Editing a minibinder against a Sarcina DUF4176 protein

The surface this binder covers, on a DUF4176 domain-containing protein from an unclassified Sarcina, is made of a loop near the N-terminus and a strand that runs through another loop into a helix. It offers tryptophan, leucine and isoleucine side chains to rest against, along with backbone groups available for hydrogen bonding. All structures and binding outcomes here are computed predictions, not measurements.

Target sequence: MVKWNGLLPLGSIVLLNGSDKRMQIIGQVQADAVTHKVYDYAAVPFPEGYIDENELAMFQHEDIRLINAIGHLDDGEWEALAHLKELRDDLREGRVTVEELLERRGHTNV

Starting binder, 76 residues: EIELTEEEKKELVKEMIEELKEFAKEYPGVNKEFIENLIELLESGGLDLDRETNIYGKFYDPDTGEEKELRLSPKQ

Modelled complex:
Amino acid sequence: MVKWNGLLPLGSIVLLNGSDKRMQIIGQVQADAVTHKVYDYAAVPFPEGYIDENELAMFQHEDIRLINAIGHLDDGEWEALAHLKELRDDLREGRVTVEELLERRGHTNV
Amino acid sequence: EIELTEEEKKELVKEMIEELKEFAKEYPGVNKEFIENLIELLESGGLDLDRETNIYGKFYDPDTGEEKELRLSPKQ
């Protein structure tokens, strides 16, 4: 697996284990709505881009074989990545549940 | 696609790491964790040098209030 402390930025282009197809990261720390499994990344084929849900891949950092490109980096992106790493660690350690994650991202009690 | 020997790849990695170290030395306010992350990636061989690639970022320097640009591209 690729050595990288934390999560890759949005727009990074990677090659997964067992494939030479480039995949571009469009999301991080994503929950599968049906299984509630949390994935480190969601990605689409590059350069084709998002076509439909059937072409969307969800995977863990450990599934990355090589990095073709690192996405755009700035202080705001790096700060966002730091928060995402904490969230990923919290989910893996059970300090945050998937239901709490879903509430934070799409469910608001007004 | 770039065709490089293993020795050419090692030289490119060394040059890129030196550029990163000089960048961090010149701009000590930049996020050091990010720089260290890139160095570890390069040292481990995790960047695909057989394809066109680049590393690009813009960082705010708190000492000067200016954005600083990091741009690394393997050439040849």

In the starting model, the binder's second helix lies against target W4, I67, L73 and W78. The following loop hydrogen bonds to target I67 and N68, and the binder's first strand runs past target L73 and D75. Each variant is compared with the baseline, meaning the best design so far.

R51H edits a binder loop arginine that sits close to another positive charge, target R22. The variant is predicted to bind about as well, so the baseline stays. Histidine rests against R22 without the like-charge pairing, and binder D48 picks up target N68. The repulsion probably costs little to begin with.

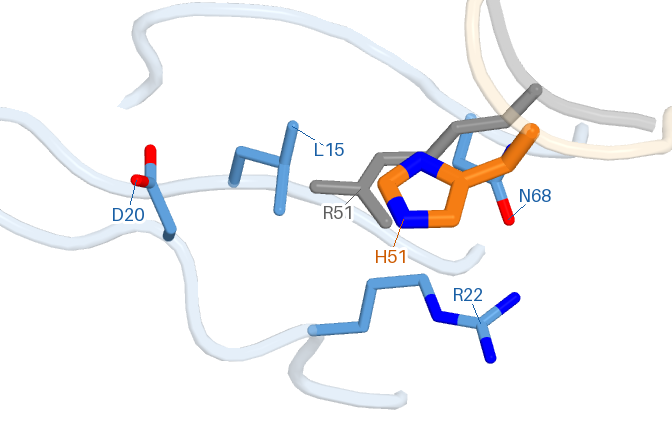
R51H with target L15, D20, R22 and N68, showing the old side chain in gray, the new one in orange and target residues in blue. Each close-up shows one of several predicted models, with close polar atoms joined by dashes; the text follows the consensus of the predictions, so the two can differ.

F59L changes a phenylalanine on the binder's first strand that leans on target L73. Predicted affinity is flat, and the edit is not kept. Leucine only grazes target D75, while binder E33 gains a hydrogen bond to target W78 and binder F34 reaches target D74. Those gains may offset the lost contact.

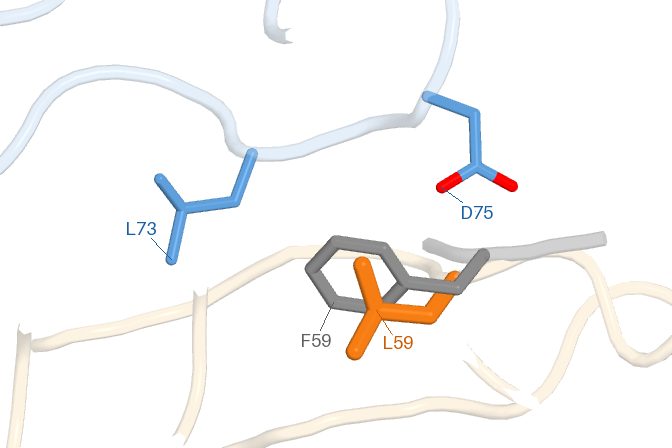
F59L beside target L73 and D75.

K58V sits next door, where the binder's lysine makes a backbone-to-backbone hydrogen bond with target L73. Against the baseline, its computed binding is better, and K58V is carried forward. Valine keeps that bond and adds contact with target H72, while binder E40 meets target K3. Beta-branched residues favor strands, so valine may also steady the backbone pairing.

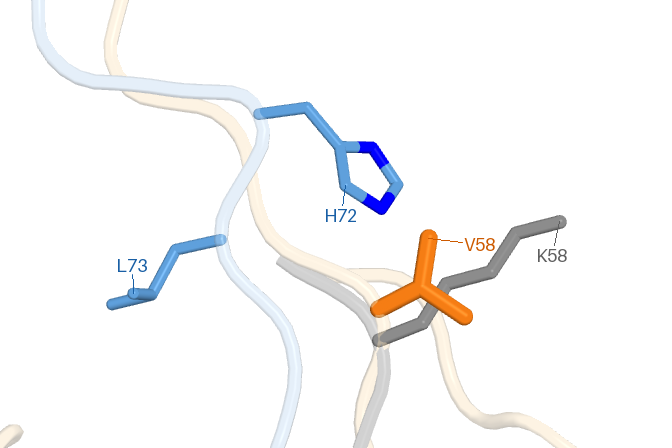
K58V beside target H72 and L73.

S44Y replaces a serine in the binder's second helix that touches target K3. Predicted recognition of the target is essentially unchanged, and serine stays. Tyrosine touches the same lysine and finds no new partner, so its extra bulk seems to go unused.

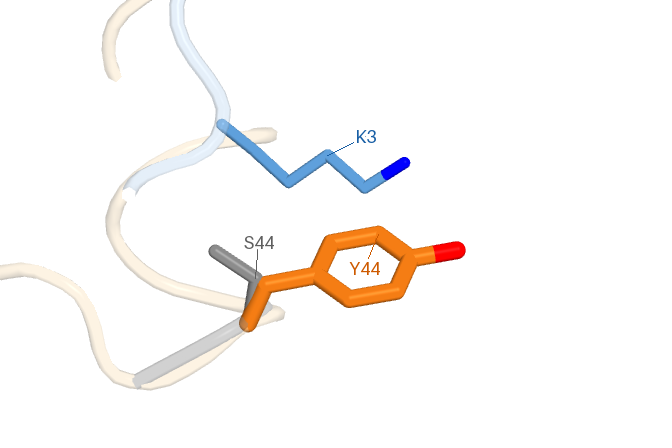
S44Y beside target K3.

F59M swaps the binder ring lying against target L73 for a flexible chain. This variant is predicted to bind worse and is dropped. Methionine makes no lasting target contact, binder Y56 loses its backbone bond to target L73, and binder E40 leaves target K3. Since leucine is tolerated, aromaticity seems optional here, but an unbranched chain may support the strand less well.

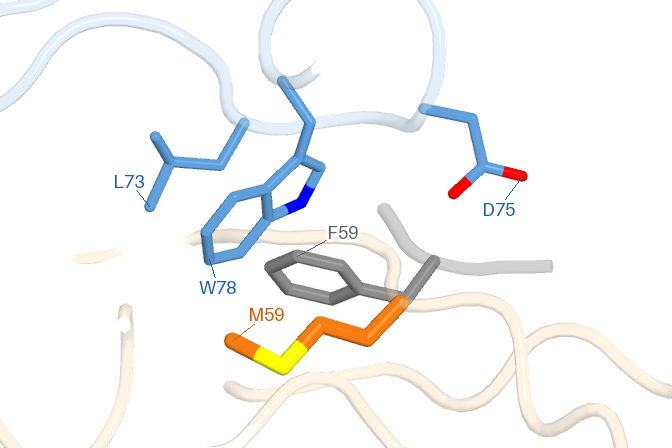
F59M with target L73, D75 and W78.

L38V shortens a residue in the binder's second helix that contacts target W4. Predicted affinity goes up, and the baseline becomes K58V+L38V. Valine still touches W4, binder F59 gains target D74, and binder E40 loses target K3. The smaller side chain might let the helix settle more comfortably, though the contacts do not clearly explain the gain.

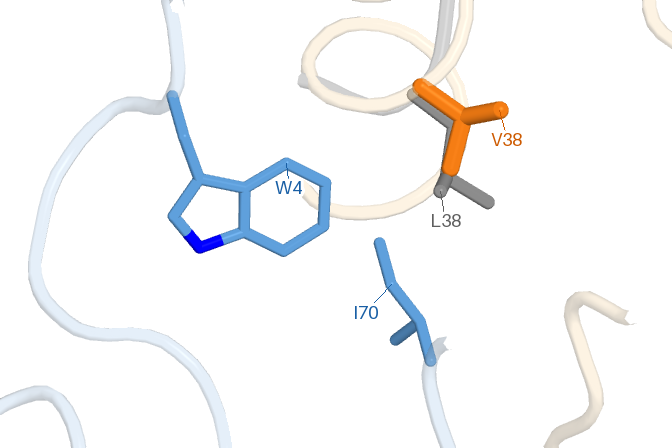
L38V with target W4 and I70.

F34D puts an aspartate in the same helix, where phenylalanine touches target W4, L73 and W78. Compared with the baseline, modelled binding is far worse, so F34 stays. Aspartate gives up those contacts and lands near target E77, another negative charge. Binder N54 and Y56 also lose backbone bonds to target I70. The likely cost is lost hydrophobic burial compounded by repulsion.

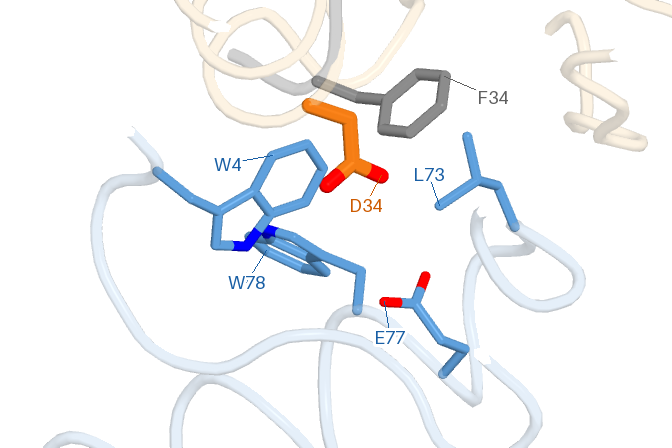
F34D with target W4, L73, E77 and W78.

L47Q changes a binder loop leucine that only brushes target L66, I67 and N68. Predicted recognition is far poorer, and the edit is discarded. Glutamine hydrogen bonds to the backbone of I67 and N68, but binder T53 loses its bond to target N68 and binder N54 its bond to target I70. Leucine may hold this loop in shape, and new hydrogen bonds need not help when they displace existing ones.

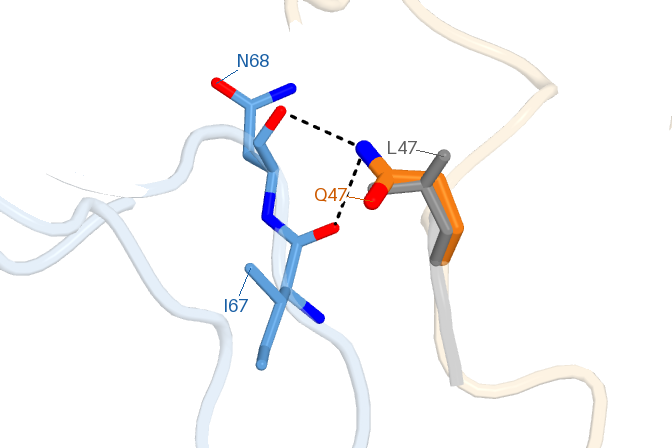
L47Q beside target I67 and N68.

D48F edits the next binder loop residue, which touches target L66 and pairs its backbone with target I67. The variant is expected to bind worse and is not kept. Phenylalanine retains both interactions without adding a partner. Binder E52 loses its backbone bond to target N68, and binder R51 parts from target R22, suggesting that the ring disturbs the loop.

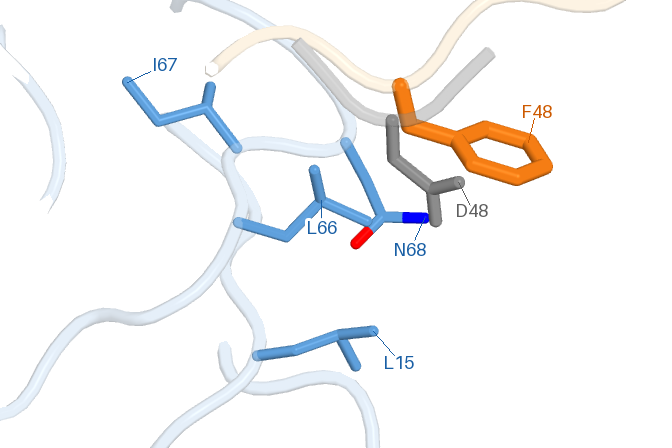
D48F with target L15, L66, I67 and N68.

D48K reverses the charge of that same aspartate beside target L66 and I67. Computed affinity rises, making K58V+L38V+D48K the baseline. Lysine keeps both interactions and also touches target N68. Elsewhere, binder F34 reaches target P9 and L81, and binder E33 hydrogen bonds to target W78 as binder N31 leaves it. The like-charge pairing of binder R51 and target R22 disappears, but it does so with D48F too, so that alone is unlikely to explain the gain. A slender chain with a charged tip may simply fit this spot better than aspartate or a ring.

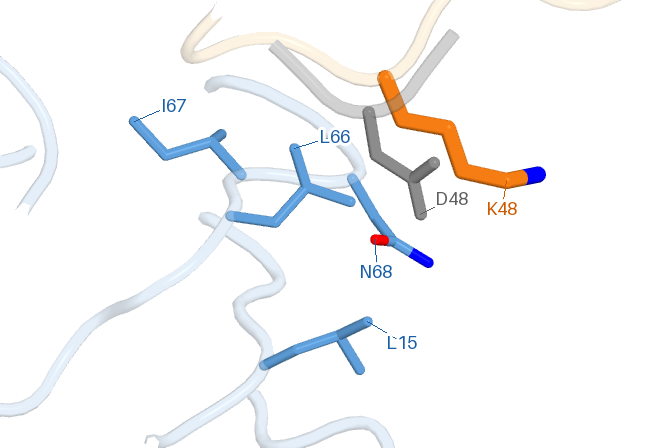
D48K with target L15, L66, I67 and N68.

Y60K replaces a tyrosine on the binder's first strand whose backbone hydrogen bonds to target D75. Set against the baseline, its predicted binding is worse, and tyrosine stays. The backbone bond survives, but binder E33 loses its bond to target W78, and binder F34 loses target P9 and L81. The tyrosine side chain may help position the binder indirectly.

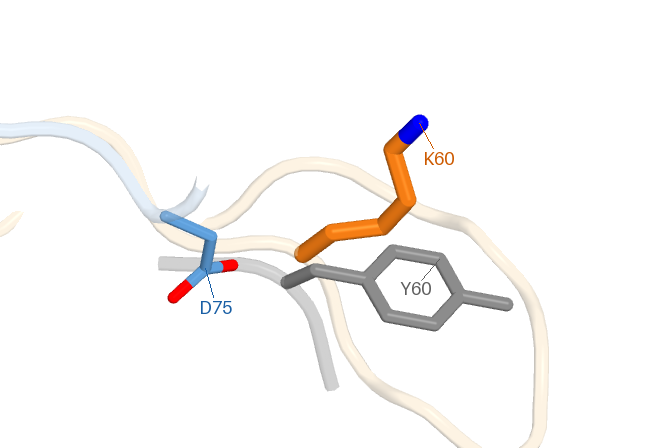
Y60K beside target D75.

F34M changes the binder phenylalanine now nestled among target W4, P9, L73, W78 and L81. Modelled recognition is about the same, so the baseline holds. Methionine keeps L73 and W78 and trades the others for target D74 and D75. Taken with F34D, this suggests that hydrophobic bulk matters more here than the ring itself.

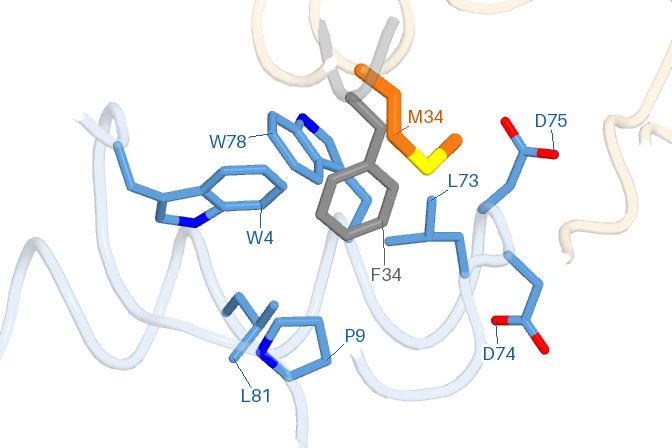
F34M with target W4, P9, L73, D74, D75, W78 and L81.

I55V trims one carbon from a binder strand residue in light contact with target I70 and L73. The variant is predicted to bind far worse and is dropped. Valine has no consistent target contact, binder F34 loses target P9 and L81, and the salt bridge from binder E40 to target K3 breaks. Isoleucine may brace the strand against the helix, since its direct contacts hardly account for so large a drop.

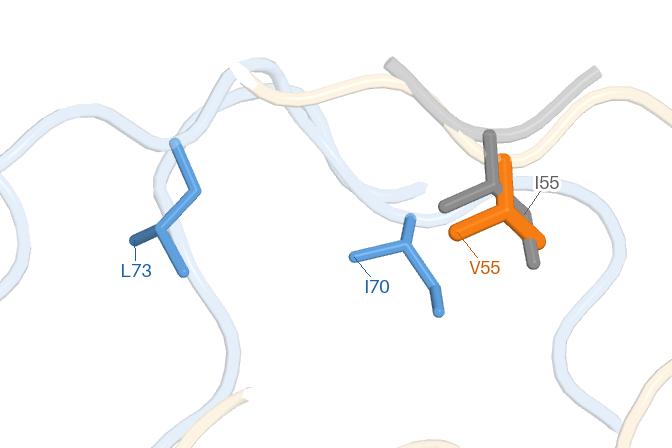
I55V beside target I70 and L73.

G57L adds a side chain on the same strand, where glycine just skims target L73. Predicted affinity falls steeply, and glycine stays. Leucine finds no stable target partner, and binder Y56 loses target H72. Binder E33 and E40 also lose their polar links to target W78 and K3, respectively. There is probably no room for leucine without shifting its neighbors.

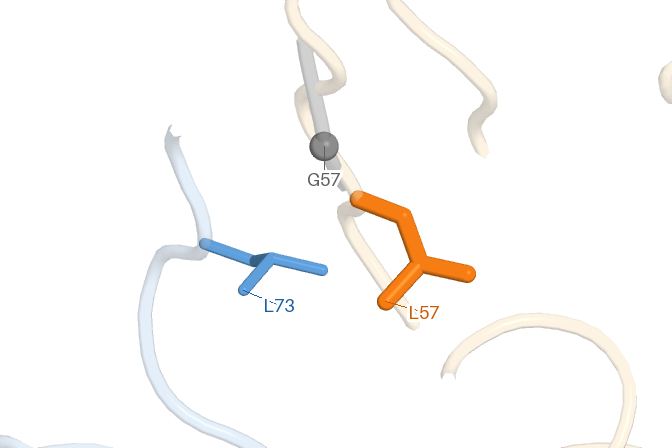
G57L beside target L73.

F59Y adds a hydroxyl to the binder ring that rests on target L73. Relative to the baseline, computed binding is far worse, so F59 remains. Tyrosine contacts target D75 instead of L73, binder F34 loses target P9 and L81, and binder E33 moves its hydrogen bond from target W78 to N5. Alongside the leucine and methionine variants, this suggests a need for a well-fitting nonpolar group with no polar tip.

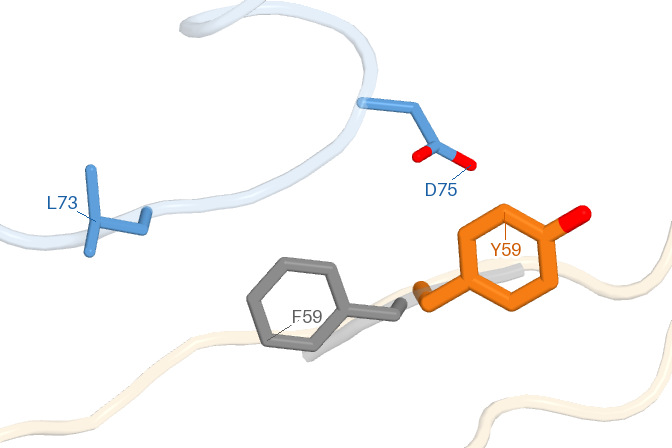
F59Y beside target L73 and D75.

L41I moves the branch point of a binder helix residue touching target W4, I67 and I70. Predicted recognition is intact but no better, and leucine stays. Isoleucine keeps I67 and exchanges the other two for target V2 and K3, apparently a roughly even trade.

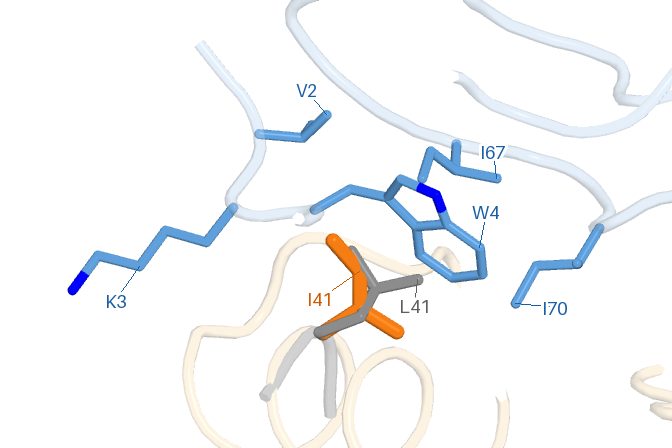
L41I with target V2, K3, W4, I67 and I70.

G46L replaces the binder glycine just past the second helix, whose backbone pairs with target I67. This variant is predicted to bind far worse and is not kept. Leucine retains the bond and reaches target V2, but binder F34 loses target W4 and P9, and binder E33 switches its hydrogen bond from target W78 to N5. Glycine allows backbone angles that strain other residues, and this turn may depend on them.

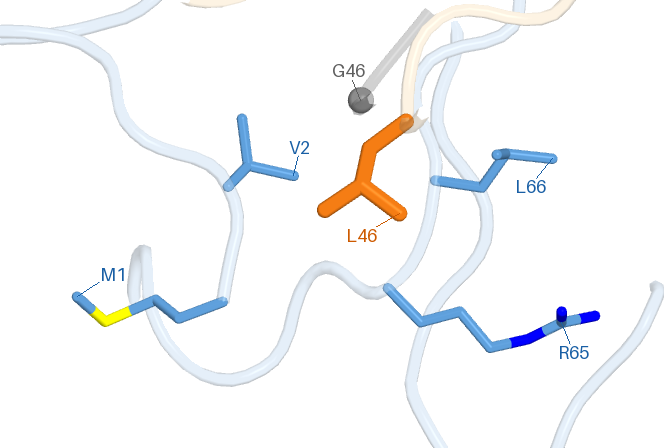
G46L with target M1, V2, R65 and L66.

The best design overall is L38V+D48K+K58V. It is predicted to bind far better than the starting binder, and its interface is modelled with confidence.

Final sequence: EIELTEEEKKELVKEMIEELKEFAKEYPGVNKEFIENVIELLESGGLKLDRETNIYGVFYDPDTGEEKELRLSPKQ

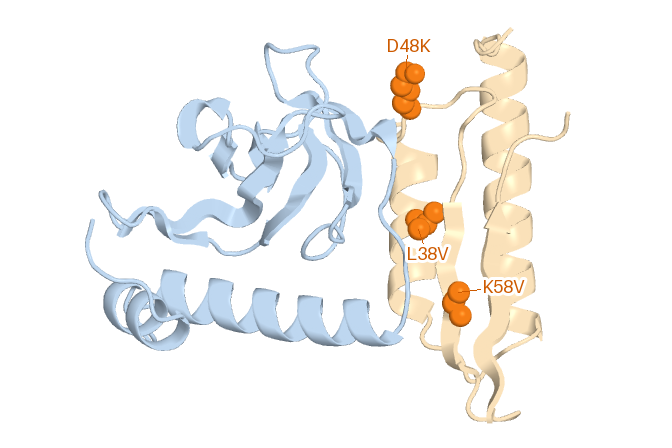
The final complex, with the target in pale blue, the binder in pale orange and the side chains of L38V+D48K+K58V as orange spheres.

For this target, the predictions favor a helix with a hydrophobic face covering target W4, I67, I70, L73 and W78. On the binder, that means a large nonpolar residue at 34 (phenylalanine or methionine), valine in preference to leucine at 38, and leucine or isoleucine at 41. Binder E33, N37 and E40 add polar links to target W78, N5 and K3, respectively, though none is tested by an edit.

They also favor backbone pairing from binder positions 46 and 48 to target I67, and from 56 and 58 to target L73. Of the residues tried, lysine does best at 48, valine at 58, phenylalanine or leucine at 59, and tyrosine at 60, while the edits at 44 and 51 make little difference. The models argue against aspartate at 34, phenylalanine at 48, methionine or tyrosine at 59, and lysine at 60. They also favor keeping binder G46, L47, I55 and G57, which seem to shape the loop and strand, since the edit tried at each carries a large predicted cost.